Student: The binder covers a stretch of helices and the neighbouring strands on Darcynin 1, a surface that mixes charged side chains with hydrophobic patches.

The target sequence is: MYTIFVLYQALPAWLSLSRSQREAFFDRKTTPLFARFEQEVQVRLFDAEAFHARFSDVMMISCNDLNQYYVFMEALRDTELFSKPYIEVKEVIVTRENGFKPFGKVGG

The starting antibody Fv is: VH: QVQLVQSGAEVKKPGSSVKVSCKASGGSFSNSPFHWVRQAPGQGLEWIGRIFVLFGFTNYNQKFKGRATITADKSTSTAYMELSSLRSEDTAVYYCARSPISSHLRLQYWGQGTLVTVSS VL: QIQLTQSPSSLSASVGDRVTITCSASSSIDAVYWYQQKPGKAPKAWIYYTSRLASGVPSRFSGSGSGTDYTLTISSLQPEDFATYYCQQGYDGLYTFGGGTKVEIK

This is the structural model for those sequences.
């Protein structure tokens, strides 16, 4: 199983939206996209603003096949998250759960 | 795994308010929405609204015209729905429901329901 | 707000019959979600994203459709399938349910 951490910063175009505009984007774009890909990937969102200066959020993507991640990310890149843009990706960290047999396990 | 336990039945007078609670255990409290759905006796399911806890994003059925307020308390893993200006037609079983983390449209997990009776 | 119309509102069928329930949306939507509810119980998620069976749902159930027209089919009705079935959608974050279809076994 692969776990991909996408560290990103919310940009001024996103921050200038009203609460209702952010909610509308979430409902019209994010929710349908997550529903379409729910068998291929699992996505967890984390607020990092209080802990880090260089990025505001983390998207954790779990999948069994990196092609599923690739197709999901292509779909995500077709949204205003990237085209306006609303976010800037600072780092992508790709991990493989149990890529070797260490002492102790990292869940996820 | 994911379990939703709701507060007990209530009997209310017209014009008063009710606040129903839904305590969640298992899964992630913040990364999926809580929905509130009601069912009047002998009637179908009616969506009231939802909250996505991580961002505090809410949306409501317009039928309730600001009478419904949905909140969440991360410290107690509990969601709430308050319905004000109660009428007799608000008599129903009120359900909380949750989506899986990756599937916000699917109401996968349901509470046991809370009967709210509004009578003079 | 998108309306969902289920048909029929009720039906009676024999064990072994093929049963089809329809859900029509007032405008185009991406997918529907189906729930099974037995008397006195909370609804159970049954079919999600139009055609995907929830865990534990028997393979005699199937879902299909697109745009405005969606169906739930039971290929061979069993006594435990007696229930009310609801379709649901959440387009634009505004959720609606169909009126329900009550399935009775004769």

How should I read the comparisons?

Tutor: All structures and outcomes here are computed predictions, untested by experiment. HC and LC mark the binder's heavy and light chains, each numbered sequentially, and residues without a prefix are the target's. Each round is compared with the baseline, the best design so far.

Student: So if I introduce HC N31→F + LC Y49→W, does binding go down?

Tutor: Yes, it's predicted to drop sharply. HC N31, in CDR-H1, lies against R44 and L45 and hydrogen-bonds to the L45 backbone. LC Y49, in CDR-L2, rests on A35 and R36. The variant has no reliable pose. The larger rings may not fit, but neither swap can be blamed alone.

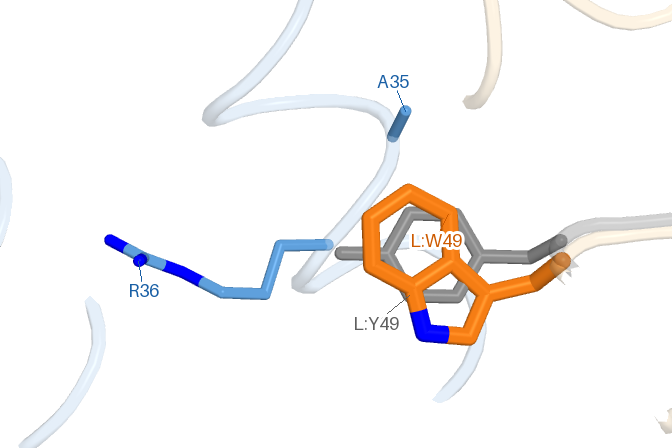
LC Y49→W on the baseline's pose near A35 and R36, with the old side chain gray, the new one orange and target residues blue. Here and below, any dashes link polar atoms that lie close in one sampled model; the text counts only contacts that most of the models share.

Student: Evaluate LC D92→P: better binder, worse binder, or equivalent?

Tutor: A far worse binder, by prediction. LC D92, in CDR-L3, forms a salt bridge with R28, and with proline the docking becomes uncertain. Proline removes the charge and constrains the backbone, and either could matter.

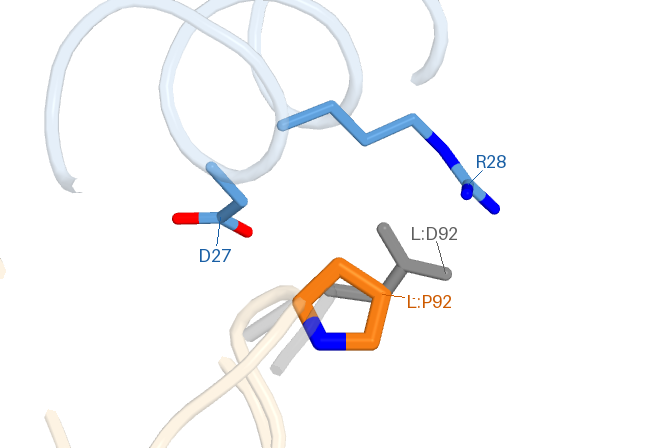
LC D92→P beside D27 and R28.

Student: Would LC Y49→H hurt how this binder sticks to the target?

Tutor: Yes, it's predicted to hurt badly, and no dependable complex emerges. Histidine is smaller and more polar, so it probably covers A35 and R36 less well than tyrosine.

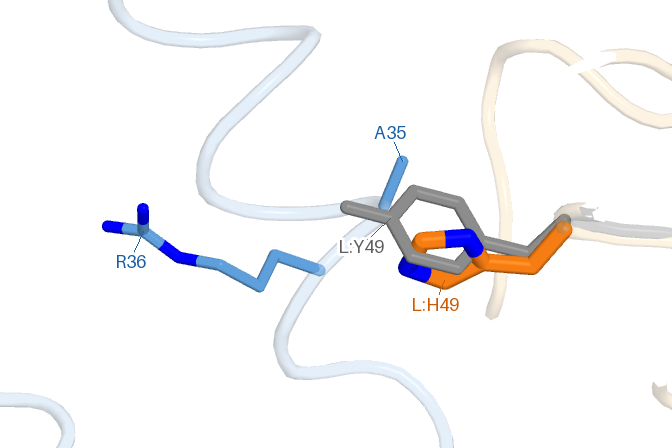
LC Y49→H on the baseline's pose, with A35 and R36.

Student: If HC F57→I + LC D92→L were made, would you call the result a stronger or weaker binder?

Tutor: Much weaker, in the model. HC F57, in CDR-H2, spreads across R22, E23 and F26. Isoleucine lacks that flat ring, and leucine cannot pair with the charge of R28. Both losses are plausible causes, though the variant can't be placed well enough to tell.

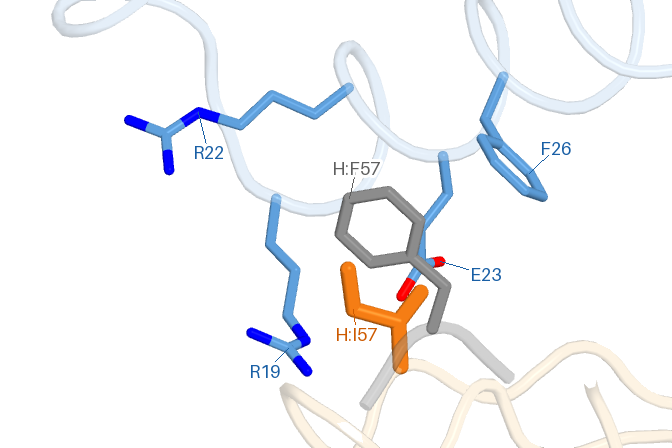
HC F57→I on the baseline's pose, among R19, R22, E23 and F26.

Student: If I introduce HC N31→V + HC F52→W, does binding go down?

Tutor: Yes, predicted binding falls steeply, leaving no trustworthy pose. Valine's side chain cannot hydrogen-bond to the L45 backbone, and tryptophan may crowd the spot where HC F52, in CDR-H2, meets F26. This round doesn't separate the two.

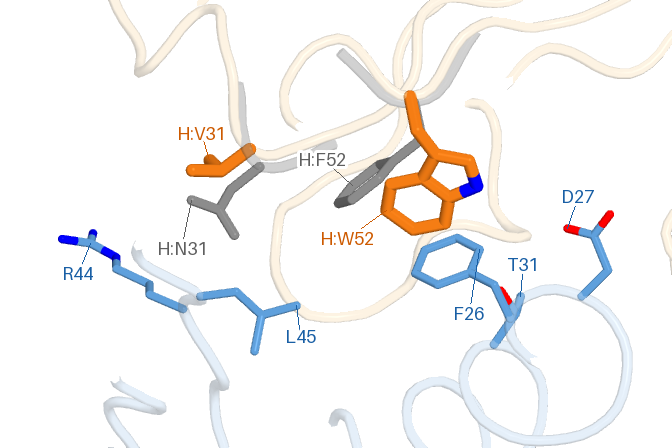
HC N31→V + HC F52→W on the baseline's pose, near F26, R44 and L45.

Student: Evaluate HC R50→K + HC S103→A: better, worse, or equivalent?

Tutor: A better predicted binder, so this becomes the baseline. In CDR-H2, HC K50 keeps the salt bridge to D27. In CDR-H3, HC A103 gives up serine's hydrogen bond to E38 but still touches it. Elsewhere, HC I101 gains contact with Q42 and HC N31 loses its packing against L45. These contacts don't clearly explain the gain.

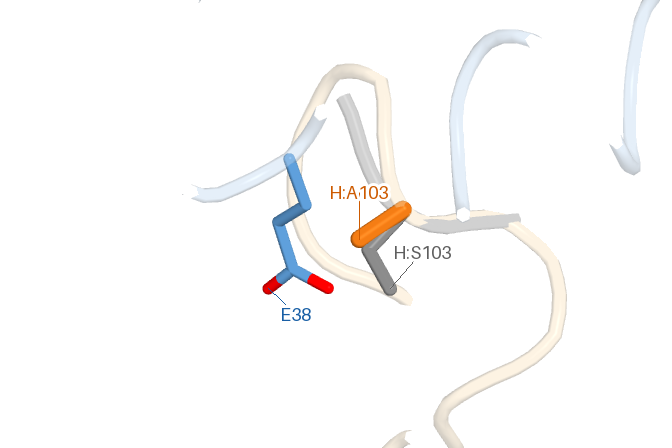
HC S103→A beside E38.

Student: Would HC H104→P hurt how it sticks?

Tutor: Yes, it's predicted to hurt a great deal. HC H104, in CDR-H3, sits against F26 and T31, and the proline variant finds no convincing placement. Perhaps the loop, in these surroundings, cannot accommodate a stiffer backbone.

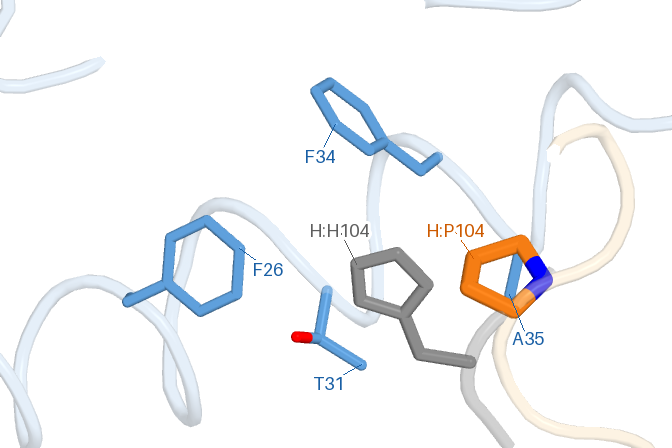
HC H104→P on the baseline's pose, with F26, T31, F34 and A35.

Student: With HC P33→V + HC L54→Y, would you call it stronger or weaker?

Tutor: Stronger, as modelled, and both swaps carry forward. In CDR-H2, HC L54 touches only L45. Tyrosine also reaches F46 and hydrogen-bonds to D57 and the backbones of F46 and D47. A ring with a polar tip seems well suited to these strands. HC position 33, in CDR-H1, makes no lasting target contact either way, but could affect loop shape, so the credit belongs to the pair. HC H104 also gains a hydrogen bond to T31, while HC F57 loses F26, HC I101 loses Q42 and HC N59 loses its bond to D27.

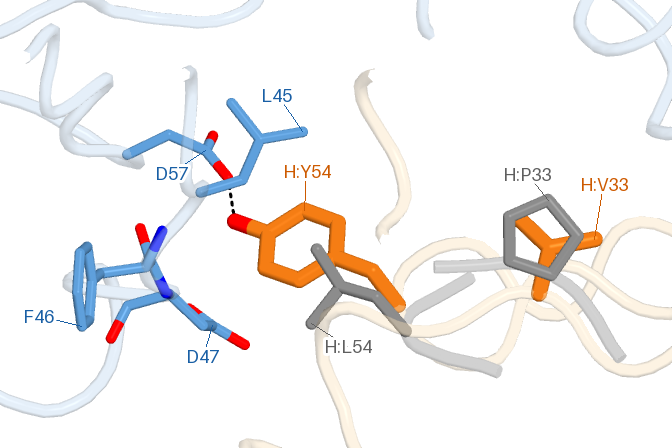
HC P33→V + HC L54→Y, with L45, F46, D47 and D57.

Student: So if I introduce HC S102→T + LC G93→Y, does binding go down?

Tutor: Yes, it's expected to drop heavily. HC S102, in CDR-H3, nestles against F34 and V43 and hydrogen-bonds to the V43 backbone, while LC G93, in CDR-L3, only grazes D27. Both swaps add bulk where room may be scarce, but the resulting pose is unresolved.

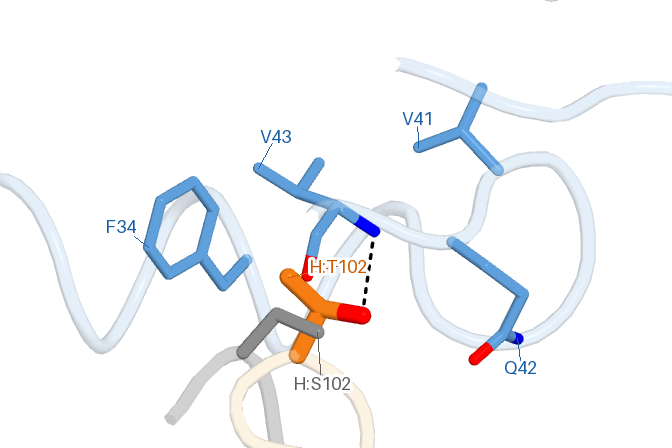
HC S102→T among F34, V41, Q42 and V43.

Student: Evaluate HC H104→P on the current baseline: better, worse, or equivalent?

Tutor: Better, the predictions say, and it joins the baseline. Proline gives up histidine's hydrogen bond to T31 but lies against both T31 and F34. HC F57 regains F26, HC N59 regains its bond to D27, and HC S102 trades F34 for Q42. HC F55 loses its backbone bond to R19, and LC Y48 leaves E38.

Only HC P33→V + HC L54→Y distinguishes this from the earlier proline variant. That pair may reposition the loops so that proline's nonpolar ring fits against the helix.

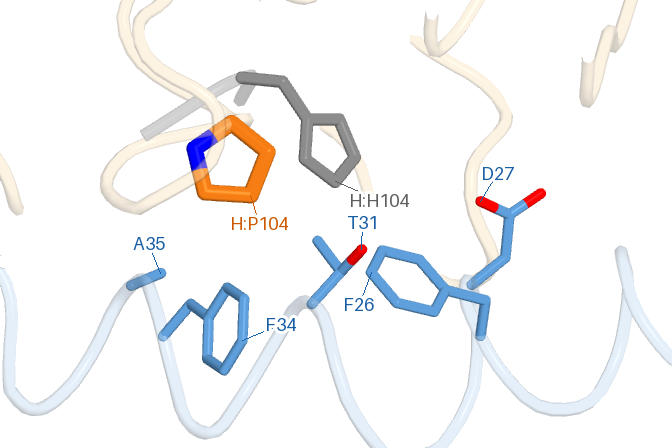
HC H104→P near F26, D27, T31, F34 and A35.

Student: Would HC K50→Y hurt its hold on the target?

Tutor: Yes, it's predicted to hurt severely, with no settled binding mode. Arginine and lysine both pair with D27 from here, so the missing positive charge is a likely cause, though the ring's bulk could contribute.

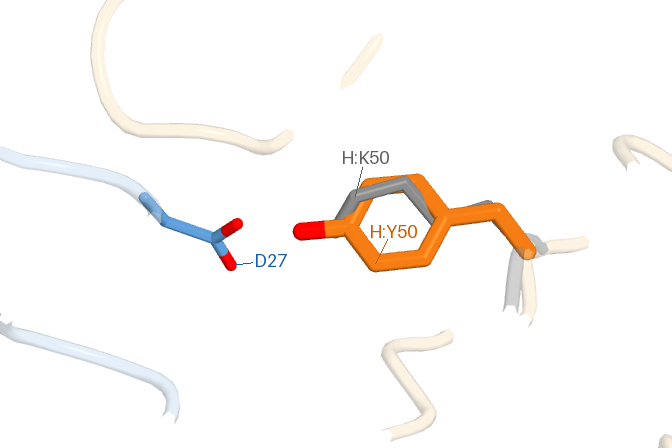
HC K50→Y on the baseline's pose, beside D27.

Student: If LC Y49→A + LC R52→E were made, would the binder be stronger or weaker?

Tutor: Far weaker, by prediction. Alanine removes the ring covering A35 and R36. LC R52, also in CDR-L2, hydrogen-bonds to Q39 and forms a salt bridge with E40, which glutamate would probably repel. With two swaps and no credible pose, their shares remain unknown.

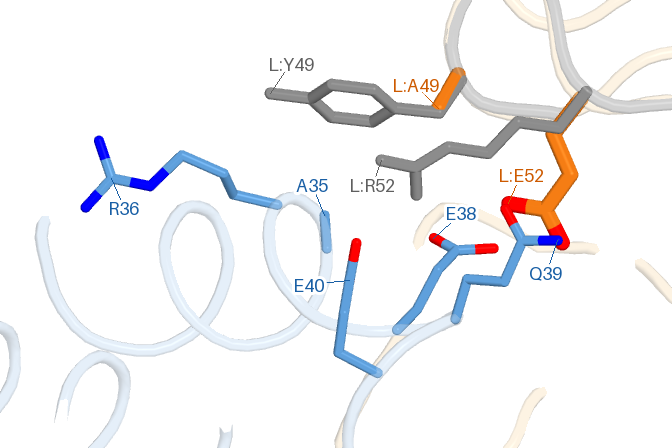
LC Y49→A + LC R52→E on the baseline's pose, with A35, R36, Q39 and E40.

Student: If I introduce HC A103→K, does binding go down?

Tutor: No, predicted binding holds about steady, and the baseline keeps alanine. Lysine touches E38 as alanine does, without forming a salt bridge, and LC R52 loses its hydrogen bond to Q39. Nearby opposite charges don't necessarily pair.

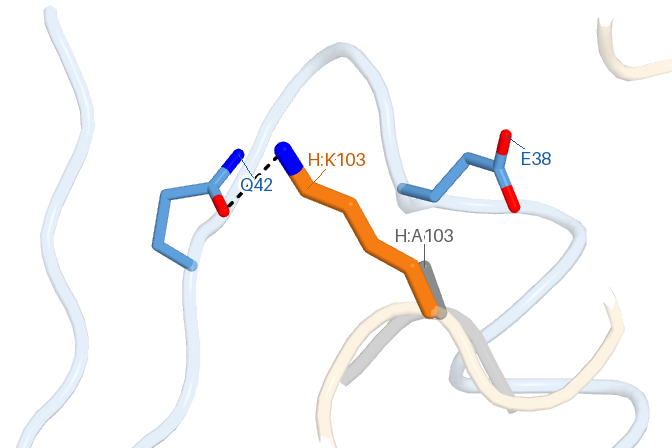
HC A103→K near E38 and Q42.

Student: Evaluate HC N31→L: better, worse, or equivalent?

Tutor: Much worse in the model, which can't place it reliably. Leucine is close to asparagine in size but lacks the amide, suggesting that the hydrogen bond to the L45 backbone matters. That also fits the phenylalanine and valine rounds.

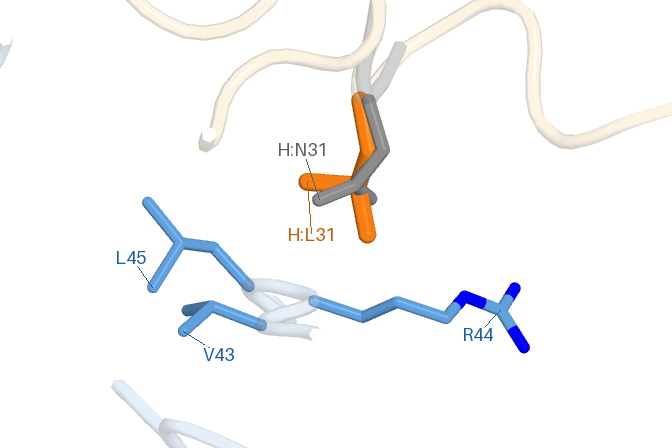
HC N31→L on the baseline's pose, along V43, R44 and L45.

Student: Would LC D92→E hurt how it sticks?

Tutor: No, the prediction shows no real effect, and aspartate stays. Glutamate still leans on R28 but loses the salt bridge. That exact pairing therefore seems dispensable, at least while an acidic side chain remains against R28.

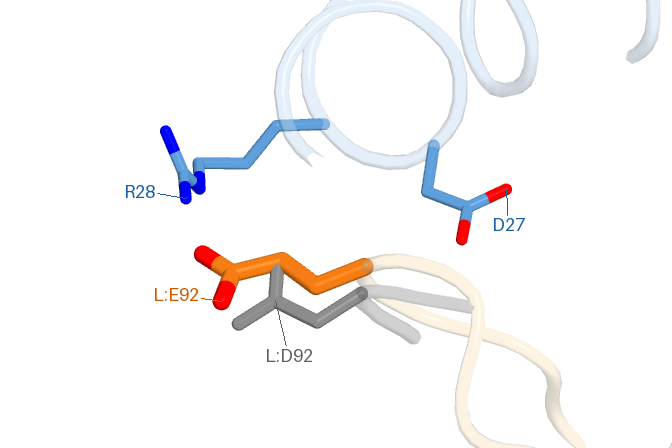
LC D92→E beside D27 and R28.

Student: With HC K50→Y + HC T58→Y, would you call it stronger or weaker?

Tutor: Far weaker, as modelled, with no clear pose. Tyrosine cannot reproduce the salt bridge from HC K50 to D27. HC T58, in CDR-H2, hydrogen-bonds to E23 through its own backbone, which tyrosine could in principle still do. HC K50→Y is already very damaging alone, so we learn only that the second swap doesn't rescue it.

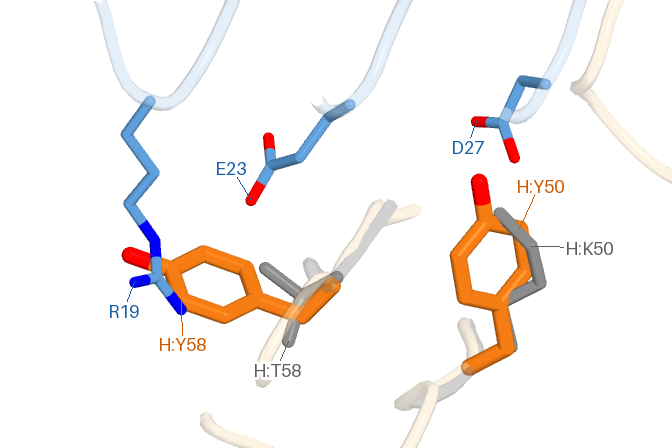
HC K50→Y + HC T58→Y on the baseline's pose, near R19, E23 and D27.

Student: So if I introduce LC Y33→F + LC D92→N, does binding go down?

Tutor: Yes, computed binding drops a long way. LC Y33, in CDR-L1, touches and hydrogen-bonds to E38, whereas phenylalanine, lacking the hydroxyl, has no lasting hold on the target. LC N92 leaves R28 and just brushes D27. LC R52 also loses its salt bridge to E40, although HC I101 picks up L45. The lost polar contacts probably explain the drop, but neither swap is isolated.

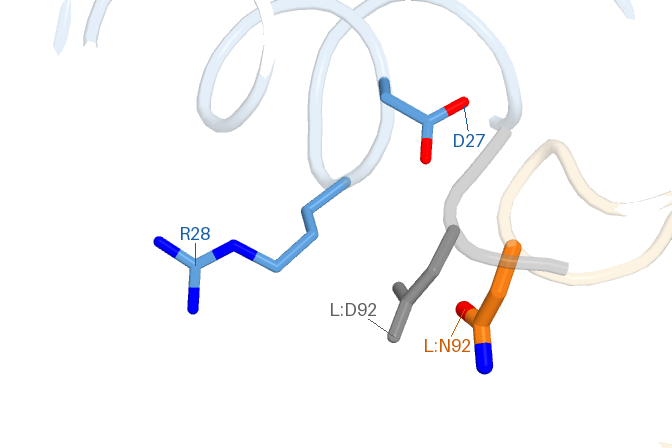
LC D92→N beside D27 and R28.

Student: Which design comes out best overall?

Tutor: The one carrying HC P33→V + HC R50→K + HC L54→Y + HC S103→A + HC H104→P. It is predicted to be far better than the start, and its interface is modelled with confidence.

Its sequence is: VH: QVQLVQSGAEVKKPGSSVKVSCKASGGSFSNSVFHWVRQAPGQGLEWIGKIFVYFGFTNYNQKFKGRATITADKSTSTAYMELSSLRSEDTAVYYCARSPISAPLRLQYWGQGTLVTVSS VL: QIQLTQSPSSLSASVGDRVTITCSASSSIDAVYWYQQKPGKAPKAWIYYTSRLASGVPSRFSGSGSGTDYTLTISSLQPEDFATYYCQQGYDGLYTFGGGTKVEIK

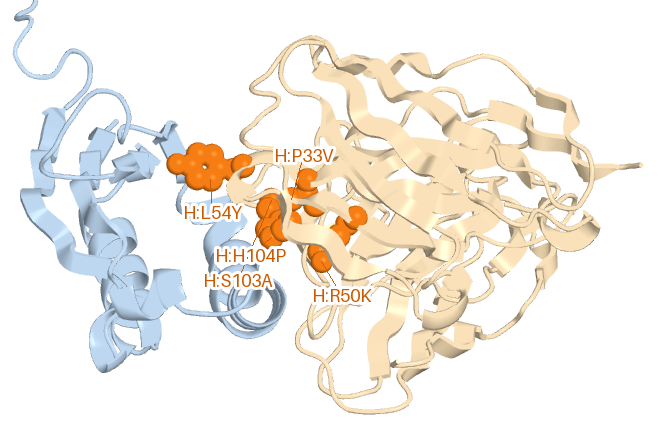
The whole final complex, with the target pale blue, the binder pale orange and side chains that differ from the start as orange spheres.

Student: So what does this target want from a binder?

Tutor: Along the strands, the predictions favor side chains that both pack and hydrogen-bond to the target's backbone: asparagine at HC 31 and tyrosine at HC 54, the latter together with HC V33. On the helices, they favor nonpolar cover, with HC F52, HC F55 and HC F57 around F26, HC P104 and HC L105 over T31, and the ring of LC Y49 on A35 and R36.

They also favor complementary charges: lysine or arginine at HC 50 for D27, aspartate or glutamate at LC 92 for R28, HC R106 for E38 and LC R52 for E40. LC Y33 adds a hydrogen bond to E38, while HC 103 accepts alanine or lysine about equally.

They argue against hydrophobic replacements at HC 31, losing the charge at HC 50 or LC 92, and replacing LC Y49, though some of that evidence comes from paired swaps. Proline at HC 104 is favored only with HC V33 and HC Y54 in place, so a swap needs judging in the design that will carry it.